The target is an integrase from Rhodanobacteraceae.

Target sequence: MTLRKPHSGKYLRPASEIALQSEQRLHKSLVRIGNDAAHYLRCFRTAHGRQLALNRVNAGIYVWTEAVWEHAPNRFQTMRKKRYTEHQPRIATLEANAARLYKGNPADYWCFPTLGDLDAFTDWYKAL

Starting antibody Fv, numbered sequentially along each chain: VH: EVQLVESGGGLVQPGGSLRLSCAASGFTLSDYWIHWVRQAPGKGLEWVASINTSLGRTSYADSVKGRFTISADTSKNTAYLQMNSLRAEDTAVYYCAREYEDEYTGILHDALDYWGQGTLVTVSS VL: DIQMTQSPSSLSASVGDRVTITCRASQSTFLDLAWYQQKPGSAPSLLIYSITNLHSGVPSRFSGSRSGTDFTLTISSLQPEDFATYYCQQLQGGNIFTFGQGTKVEIK

Structure prediction before any mutation:
């Protein structure tokens, strides 16, 4: 039996520099939700209630959002890294912190090449 | 159990074409990013291309862009690398590999956890 | 693009030695890194992902670390089965994999 990396934080990495910079940008633009002590992610919502969660531990700008599929402008379509169907598993921390992104709902997972791309996406996403 | 099996390698002249196959078993190919990585004899590893069929996305190394095409047939759970306009410097063992994704969290670990055995492509006059 | 410079290109060591291999990134930002072992005649296998995390089944004598743009793979007590070539790898822009040139470890 292959032992998976646990959720307990035994081998957790500190937040990446780019994730911390991304968090600062999102904090200025969106409403913070969820538990501030969560290790893997920081969660936010738009004024209209749409949720977004930032991956804090990967070296890159990785974000979960509610599924936006073909509604996203073409410039962002190449930045989608994974599409979750409502049945596909995802990190359990989302359940308590950003439930609209958790299993039972479809979601998108994005990798933004630059902080400018994150800002542009966030501006679009919050207008929905 | 997860397996990737490459096939289709062989000897080809410069300017020729060859199609490699990567047959996946033990997992659904369309759920993962699949990569081709090559290794010239006595040399290091070089990433070549990747595909995610669920997203309809492909990526290519600059060294092969315009000459190679990655594709997949989800009904056969198989990825392909079509190699055109082959050059001597394309001589290598070609591996297919699966991007490491935590099965419980869905977090991508930015690494390749399963590799096939490789198939040799020799481009020579 | 980010380039990974791996050193040394080869080394010889005795069983029991502490071995270190370094991978240096051309830029100081935003890098996760993986390490692979490749034995002669075989495909690479994943040793370490996300700089420090051992992949399933990897012996605890292997460890990874980072200092700035320098990433280090350490084998605390070299064993005969550790004769292999080691590669570092990073992911650029979410889709582009870049490998170091490799380090061949020979057992004396």
């Amino acid at each position: 039996m292959t032992l998976r990396k646990p959720h307990s934080g035994k081998y957790l990495r500190p937040a990446s520099e780019i994730a911390l910079q991304s968090e600062q940008r999102l904090h200025k633009s969106l409403v913070r939700i969820g538990n501030d002590a969560a290790h893997y992610l920081r969660c936010f919502r738009t004024a209209h209630g749409r949720q977004l969660a930032l991956n804090r531990v990967n070296a890159g700008i990785y974000v979960w959002t509610e599924a936006v599929w073909e509604h996203a402008p073409n410039r962002f379509q190449t930045m989608r890294k994974k599409r979750y169907t409502e049945h596909q598993p995802r990190i359990a921390t989302l359940e308590a912190n950003a439930a609209r992104l958790y299993k039972g709902n479809p979601a998108d997972y994005w990798c933004f090449p630059t902080l400018g791309d994150l800002d542009a996406f966030t501006d679009w996403y919050k207008a929905l | 159990e997860v397996q990737l099996v490459e096939s289709g390698g062989g000897l080809v002249q410069p300017g020729g074409s060859l199609r490699l196959s990567c047959a996946a078993s033990g997992f659904t190919l369309s759920d993962y990013w699949i990569h081709w990585v090559r290794q010239a004899p006595g040399k290091g590893l070089e990433w070549v291309a990747s595909i995610n069929t669920s997203l309809g996305r492909t990526s290519y190394a600059d060294s092969v862009k315009g000459r190679f095409t990655i594709s997949a047939d989800t009904s056969k759970n198989t990825a392909y690398l079509q190699m055109n306009s082959l050059r001597a410097e394309d001589t290598a063992v070609y591996y297919c590999a699966r991007e490491y994704e935590d099965e419980y969290t869905g977090i991508l670990h930015d690494a390749l956890d399963y590799w096939g055995q490789g198939t040799l492509v020799t481009v020579s006059s | 693009d980010i380039q990974m410079t791996q050193s040394p290109s080869s080394l010889s060591a005795s069983v029991g030695d502490r071995v270190t291999i370094t991978c240096r990134a051309s830029q100081s930002t935003f890098l996760d890194l993986a390490w692979y072992q490749q034995k002669p005649g075989s495909a690479p296998s994943l040793l370490i992902y996300s700089i420090t995390n051992l992949h399933s089944g990897v012996p605890s004598r292997f460890s990874g670390s980072r200092s700035g743009t320098d990433f280090t793979l350490t084998i605390s007590s070299l064993q005969p089965e550790d004769f292999a070539t080691y590669y570092c790898q990073q992911l650029q822009g979410g889709n582009i994999f870049t490998f170091g040139q490799g380090t061949k470890v020979e057992i004396k």

All structures and effects described here are model predictions, untested by experiment.

The first candidate, light I51P, seems binding-neutral in the prediction. Neither isoleucine nor proline at this CDR-L2 position holds a steady target contact. Elsewhere, light S50 gains a hydrogen bond to target R13 and heavy L108 meets target Y109, without net benefit. The starting design remains the parent.

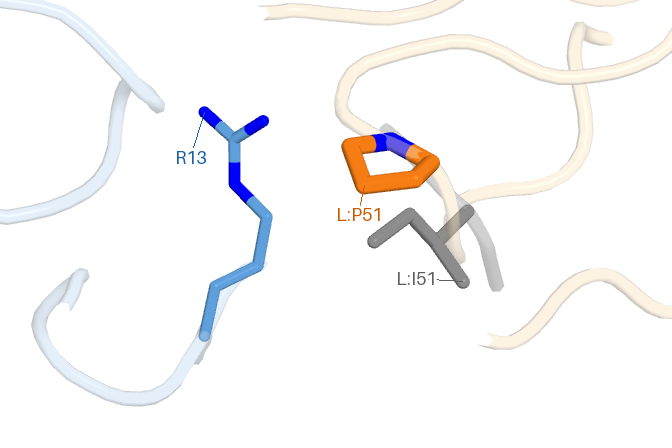
Light I51P near target R13, with the old side chain gray, the new one orange and target residues blue. In every panel, a dashed line is a polar contact in that particular model; the description keeps to bonds found in a majority of the models.

With heavy R57L, the binder is expected to bind much as before. The CDR-H2 arginine hydrogen-bonds to the backbone of target Q77 and rests against T78, whereas leucine only grazes Q77 and R80. The arginine's contacts therefore appear dispensable, but the replacement is not kept.

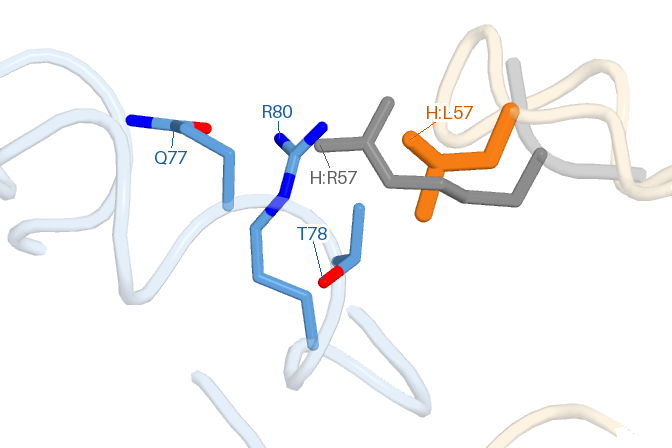
Heavy R57L with target Q77, T78 and R80.

The sequence containing light L91F is predicted to bind more tightly. Leucine at this CDR-L3 position has no steady contact, while phenylalanine reaches target C111, plausibly filling space beside a fairly nonpolar residue. The pose also shifts. Heavy D31 gains a hydrogen bond to target Q88, and heavy T105 and I107 settle against target Y40 and I91, respectively. The heavy E101 salt bridge to target K82 and the backbone hydrogen bonds of heavy T105 and G106 are lost. The benefit may thus extend beyond the ring itself. This candidate becomes the parent.

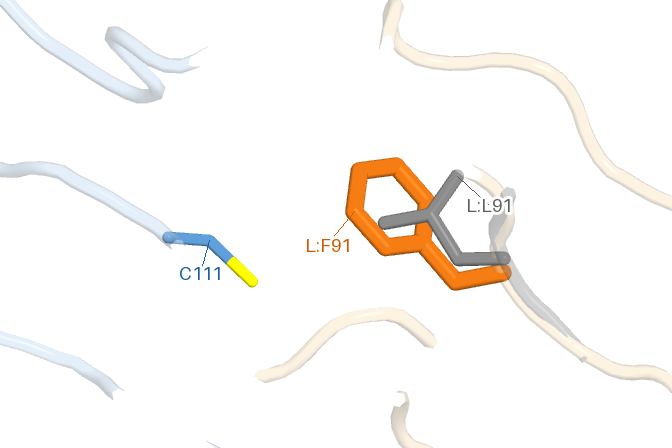
Light L91F with target C111, the old binder laid onto the new pose.

When heavy E99K is introduced into the parent, predicted binding is greatly weakened. The CDR-H3 glutamate forms a salt bridge with target K81, and with lysine there the model cannot place the binder reliably. Exchanging an attraction for two neighboring positive charges is the likely cause, and E99 stays.

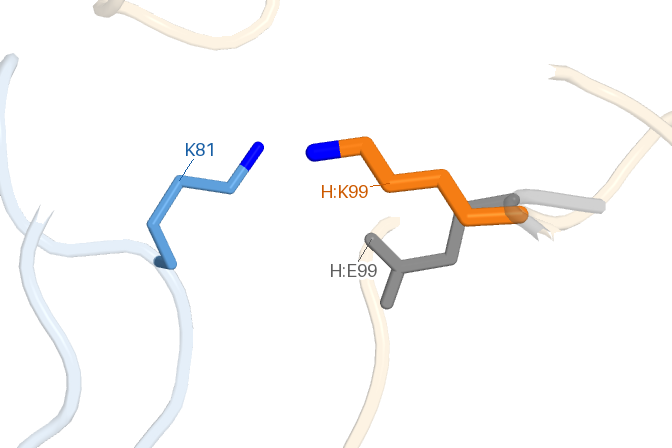
Heavy E99K with target K81.

Heavy H109A seems to make no real difference to modelled binding. The CDR-H3 histidine hydrogen-bonds to target N58, which alanine hardly reaches. Meanwhile, heavy E103 gains a salt bridge to target R4, and heavy L55 meets target K81. Either the lost bond matters little or these gains offset it. The parent is unchanged.

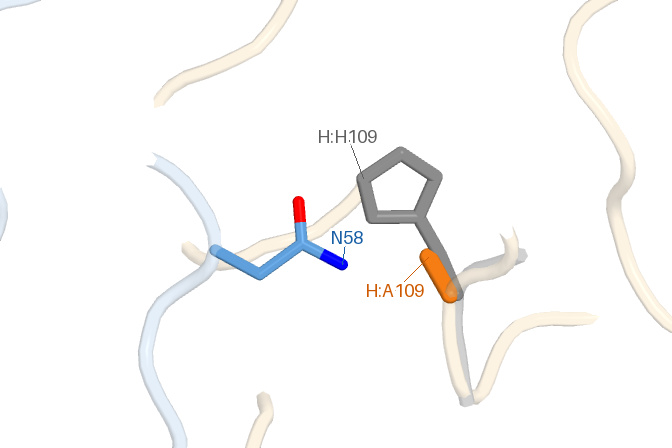
Heavy H109A with target N58.

With heavy D110L, the binder may well bind far less avidly, according to the model. This CDR-H3 aspartate lies against target Y62 and K81, hydrogen-bonding to the first and forming a salt bridge with the second. Leucine can make neither bond, and no dependable complex emerges. Together with E99K, this suggests that target K81 needs both acidic partners. D110 is retained.

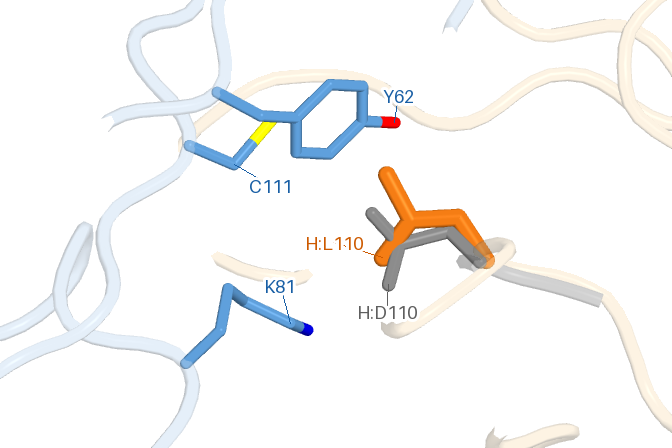
Heavy D110L with target Y62, K81 and C111.

The sequence containing heavy R57Q, T105M and I107K is predicted to bind much more loosely. In the parent, R57 touches target T78, while the CDR-H3 residues T105 and I107 both lean on target Y40, with I107 also against I91. The candidate's placement is too uncertain to assign new contacts. A charged lysine could suit that hydrophobic surface poorly, but the three replacements cannot be separated, and all are dropped.

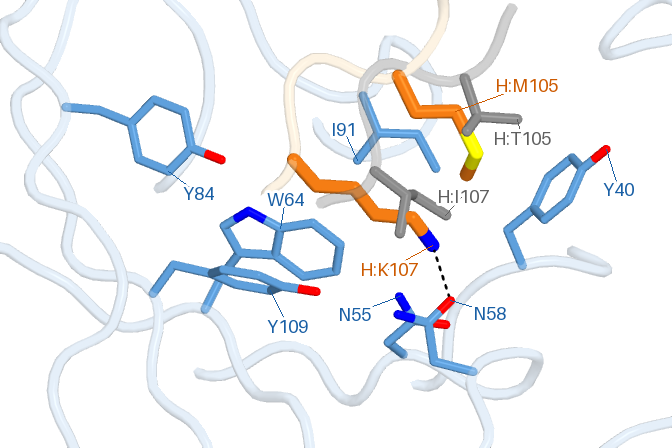
Heavy I107K and T105M with target residues including Y40, W64, Y84 and I91.

Introducing heavy L55V, heavy R57W and light F91L together sharply weakens computed binding, and again no trustworthy arrangement is found. In the parent, heavy L55 in CDR-H2 lies along target R80, K82 and R83, whose long side chains offer nonpolar surface. Valine has less reach, tryptophan adds bulk near target T78, and F91L removes the ring that meets target C111. That reversal undoes an earlier gain, though its share of this loss is unknown. The parent stands.

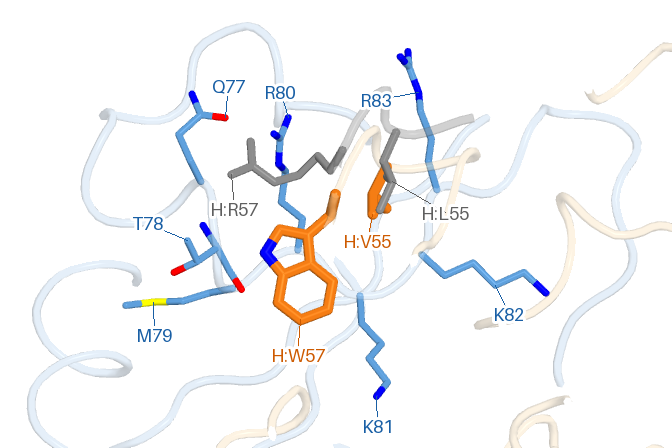
Heavy L55V and R57W with target residues Q77 through R83.

The combination of heavy D31K, heavy T105I and light F91Y seems to hurt predicted binding. D31, in CDR-H1, hydrogen-bonds to target Q88 and, through backbone, to K82, while lysine merely brushes both. I105 keeps the contact with target Y40 and adds I91, light Y91 still meets target C111, and heavy E101 regains its salt bridge. The lost hydrogen bonds, added positive charge near a basic patch or tyrosine's hydroxyl could each be responsible. None of the replacements is carried forward.

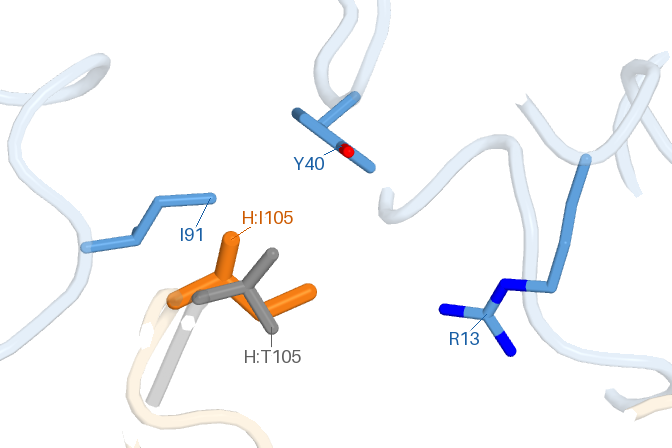
Heavy T105I with target R13, Y40 and I91.

With heavy L108P, the binder is expected to bind far more avidly. The CDR-H3 leucine sits against target K82 and Y109 and makes a backbone hydrogen bond to N58. Proline gives up that bond, keeps both other contacts and adds K81. Heavy E101 recovers its salt bridge to target K82, and heavy T105 its backbone pairing with target I91, while leaving Y40. The hydrogen bonds from heavy D31 to target Q88 and heavy H109 to target N58 disappear. Proline restricts backbone motion, so it may hold the loop in a shape that fits this surface. This candidate is the new parent.

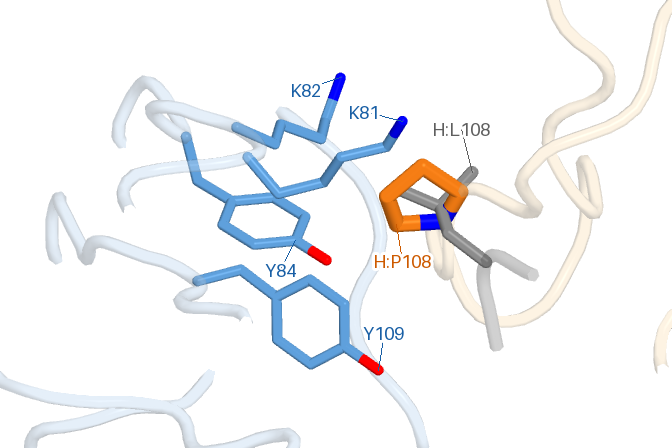
Heavy L108P with target K81, K82, Y84 and Y109.

The sequence containing heavy S54N, heavy H109Y and light D32E binds more tightly in the prediction. N54, in CDR-H2, preserves serine's backbone hydrogen bond to target R83. Heavy Y109 only skims target N58, where histidine had no steady contact. In CDR-L1, D32 hydrogen-bonds to target Y62, whereas the longer E32 bonds to the backbone of A59 and nestles against A59 and Y62. Light S50 gains a hydrogen bond to target R13 as light N53 loses one, and heavy R57 loses its bonds to the target backbone. Glutamate's reach is an appealing explanation, but no candidate isolates it. All three replacements pass into the parent.

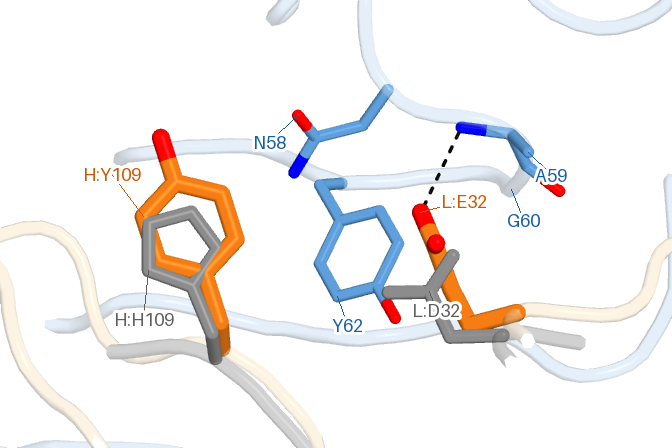
Light D32E and heavy H109Y with target N58, A59, G60 and Y62.

When light S50V enters the parent, modelled binding is weakened. This CDR-L2 serine holds target R13 through backbone and side-chain hydrogen bonds. Valine has no hydroxyl and makes only glancing contact with target V57, N58 and A59, and light T52 loses R13 as well. New hydrogen bonds from heavy R57 and light E32 apparently fail to compensate, so serine stays.

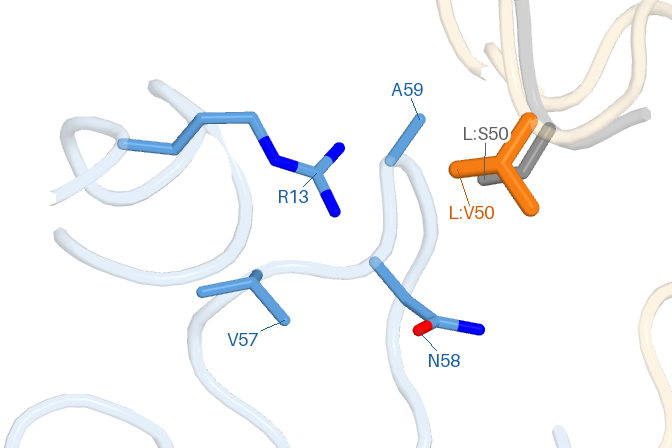
Light S50V with target R13, V57, N58 and A59.

Light G93L looks binding-neutral in the model. The CDR-L3 glycine has no steady contact, while leucine reaches target T78 and P113. However, heavy N54 loses its backbone hydrogen bond to target R83, which may cancel the benefit of the added surface. The parent keeps glycine.

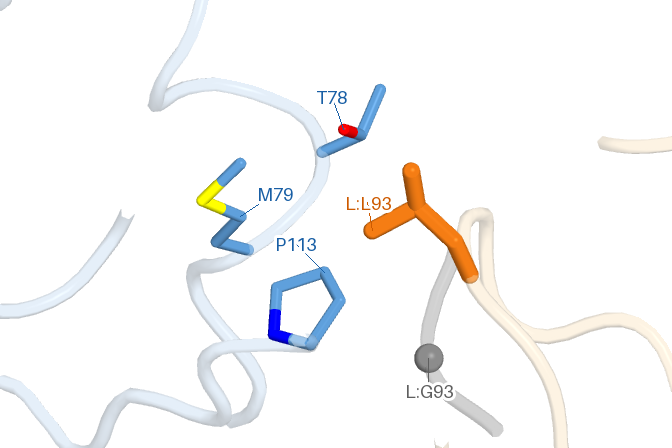
Light G93L with target T78, M79 and P113.

With light N53S, the binder is predicted to bind about as before. The CDR-L2 asparagine sits at the fringe of target K10 and R13. Serine hydrogen-bonds to R13, but light T52 loses its own bond to that arginine, so one partner seems simply to replace another. The replacement is not adopted.

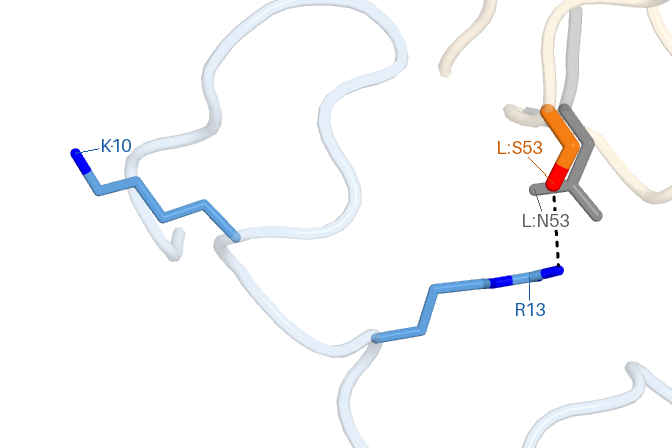
Light N53S with target K10 and R13.

The best design overall carries heavy S54N, L108P and H109Y with light D32E and L91F. It has a confidently modelled interface and is predicted to bind far better than the starting design.

Final sequence: VH: EVQLVESGGGLVQPGGSLRLSCAASGFTLSDYWIHWVRQAPGKGLEWVASINTNLGRTSYADSVKGRFTISADTSKNTAYLQMNSLRAEDTAVYYCAREYEDEYTGIPYDALDYWGQGTLVTVSS VL: DIQMTQSPSSLSASVGDRVTITCRASQSTFLELAWYQQKPGSAPSLLIYSITNLHSGVPSRFSGSRSGTDFTLTISSLQPEDFATYYCQQFQGGNIFTFGQGTKVEIK

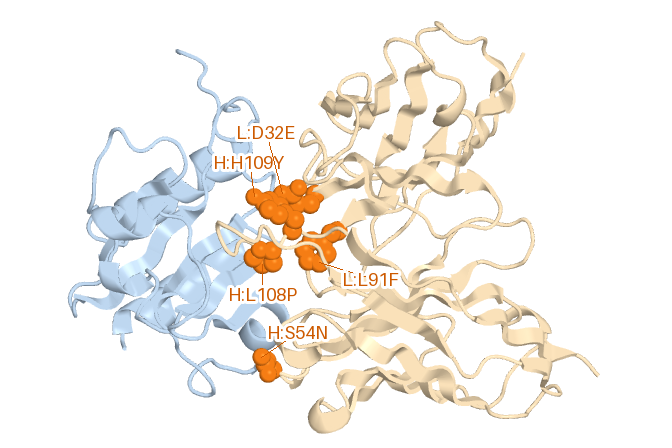
The final complex, with the target pale blue, the binder pale orange and side chains that differ from the start as orange spheres.

The predictions favor a binder built around target K81 and K82, with acidic side chains at heavy 99 and 110 facing K81 and heavy E101 pairing with K82. They favor proline at heavy 108, phenylalanine at light 91 against target K81 and C111, and a small hydrogen-bonding serine at light 50 for target R13. Heavy L55 along target R80 to R83, heavy I107 against target W64 and I91, and light E32 beside target A59 and Y62 support the modelled interface, although their individual contributions are unresolved. Heavy 57 and 109 and light 51, 53 and 93 tolerate the single replacements tried. The changes to avoid are a positive charge at heavy 99, a nonpolar side chain at heavy 110, and giving up the hydroxyl at light 50.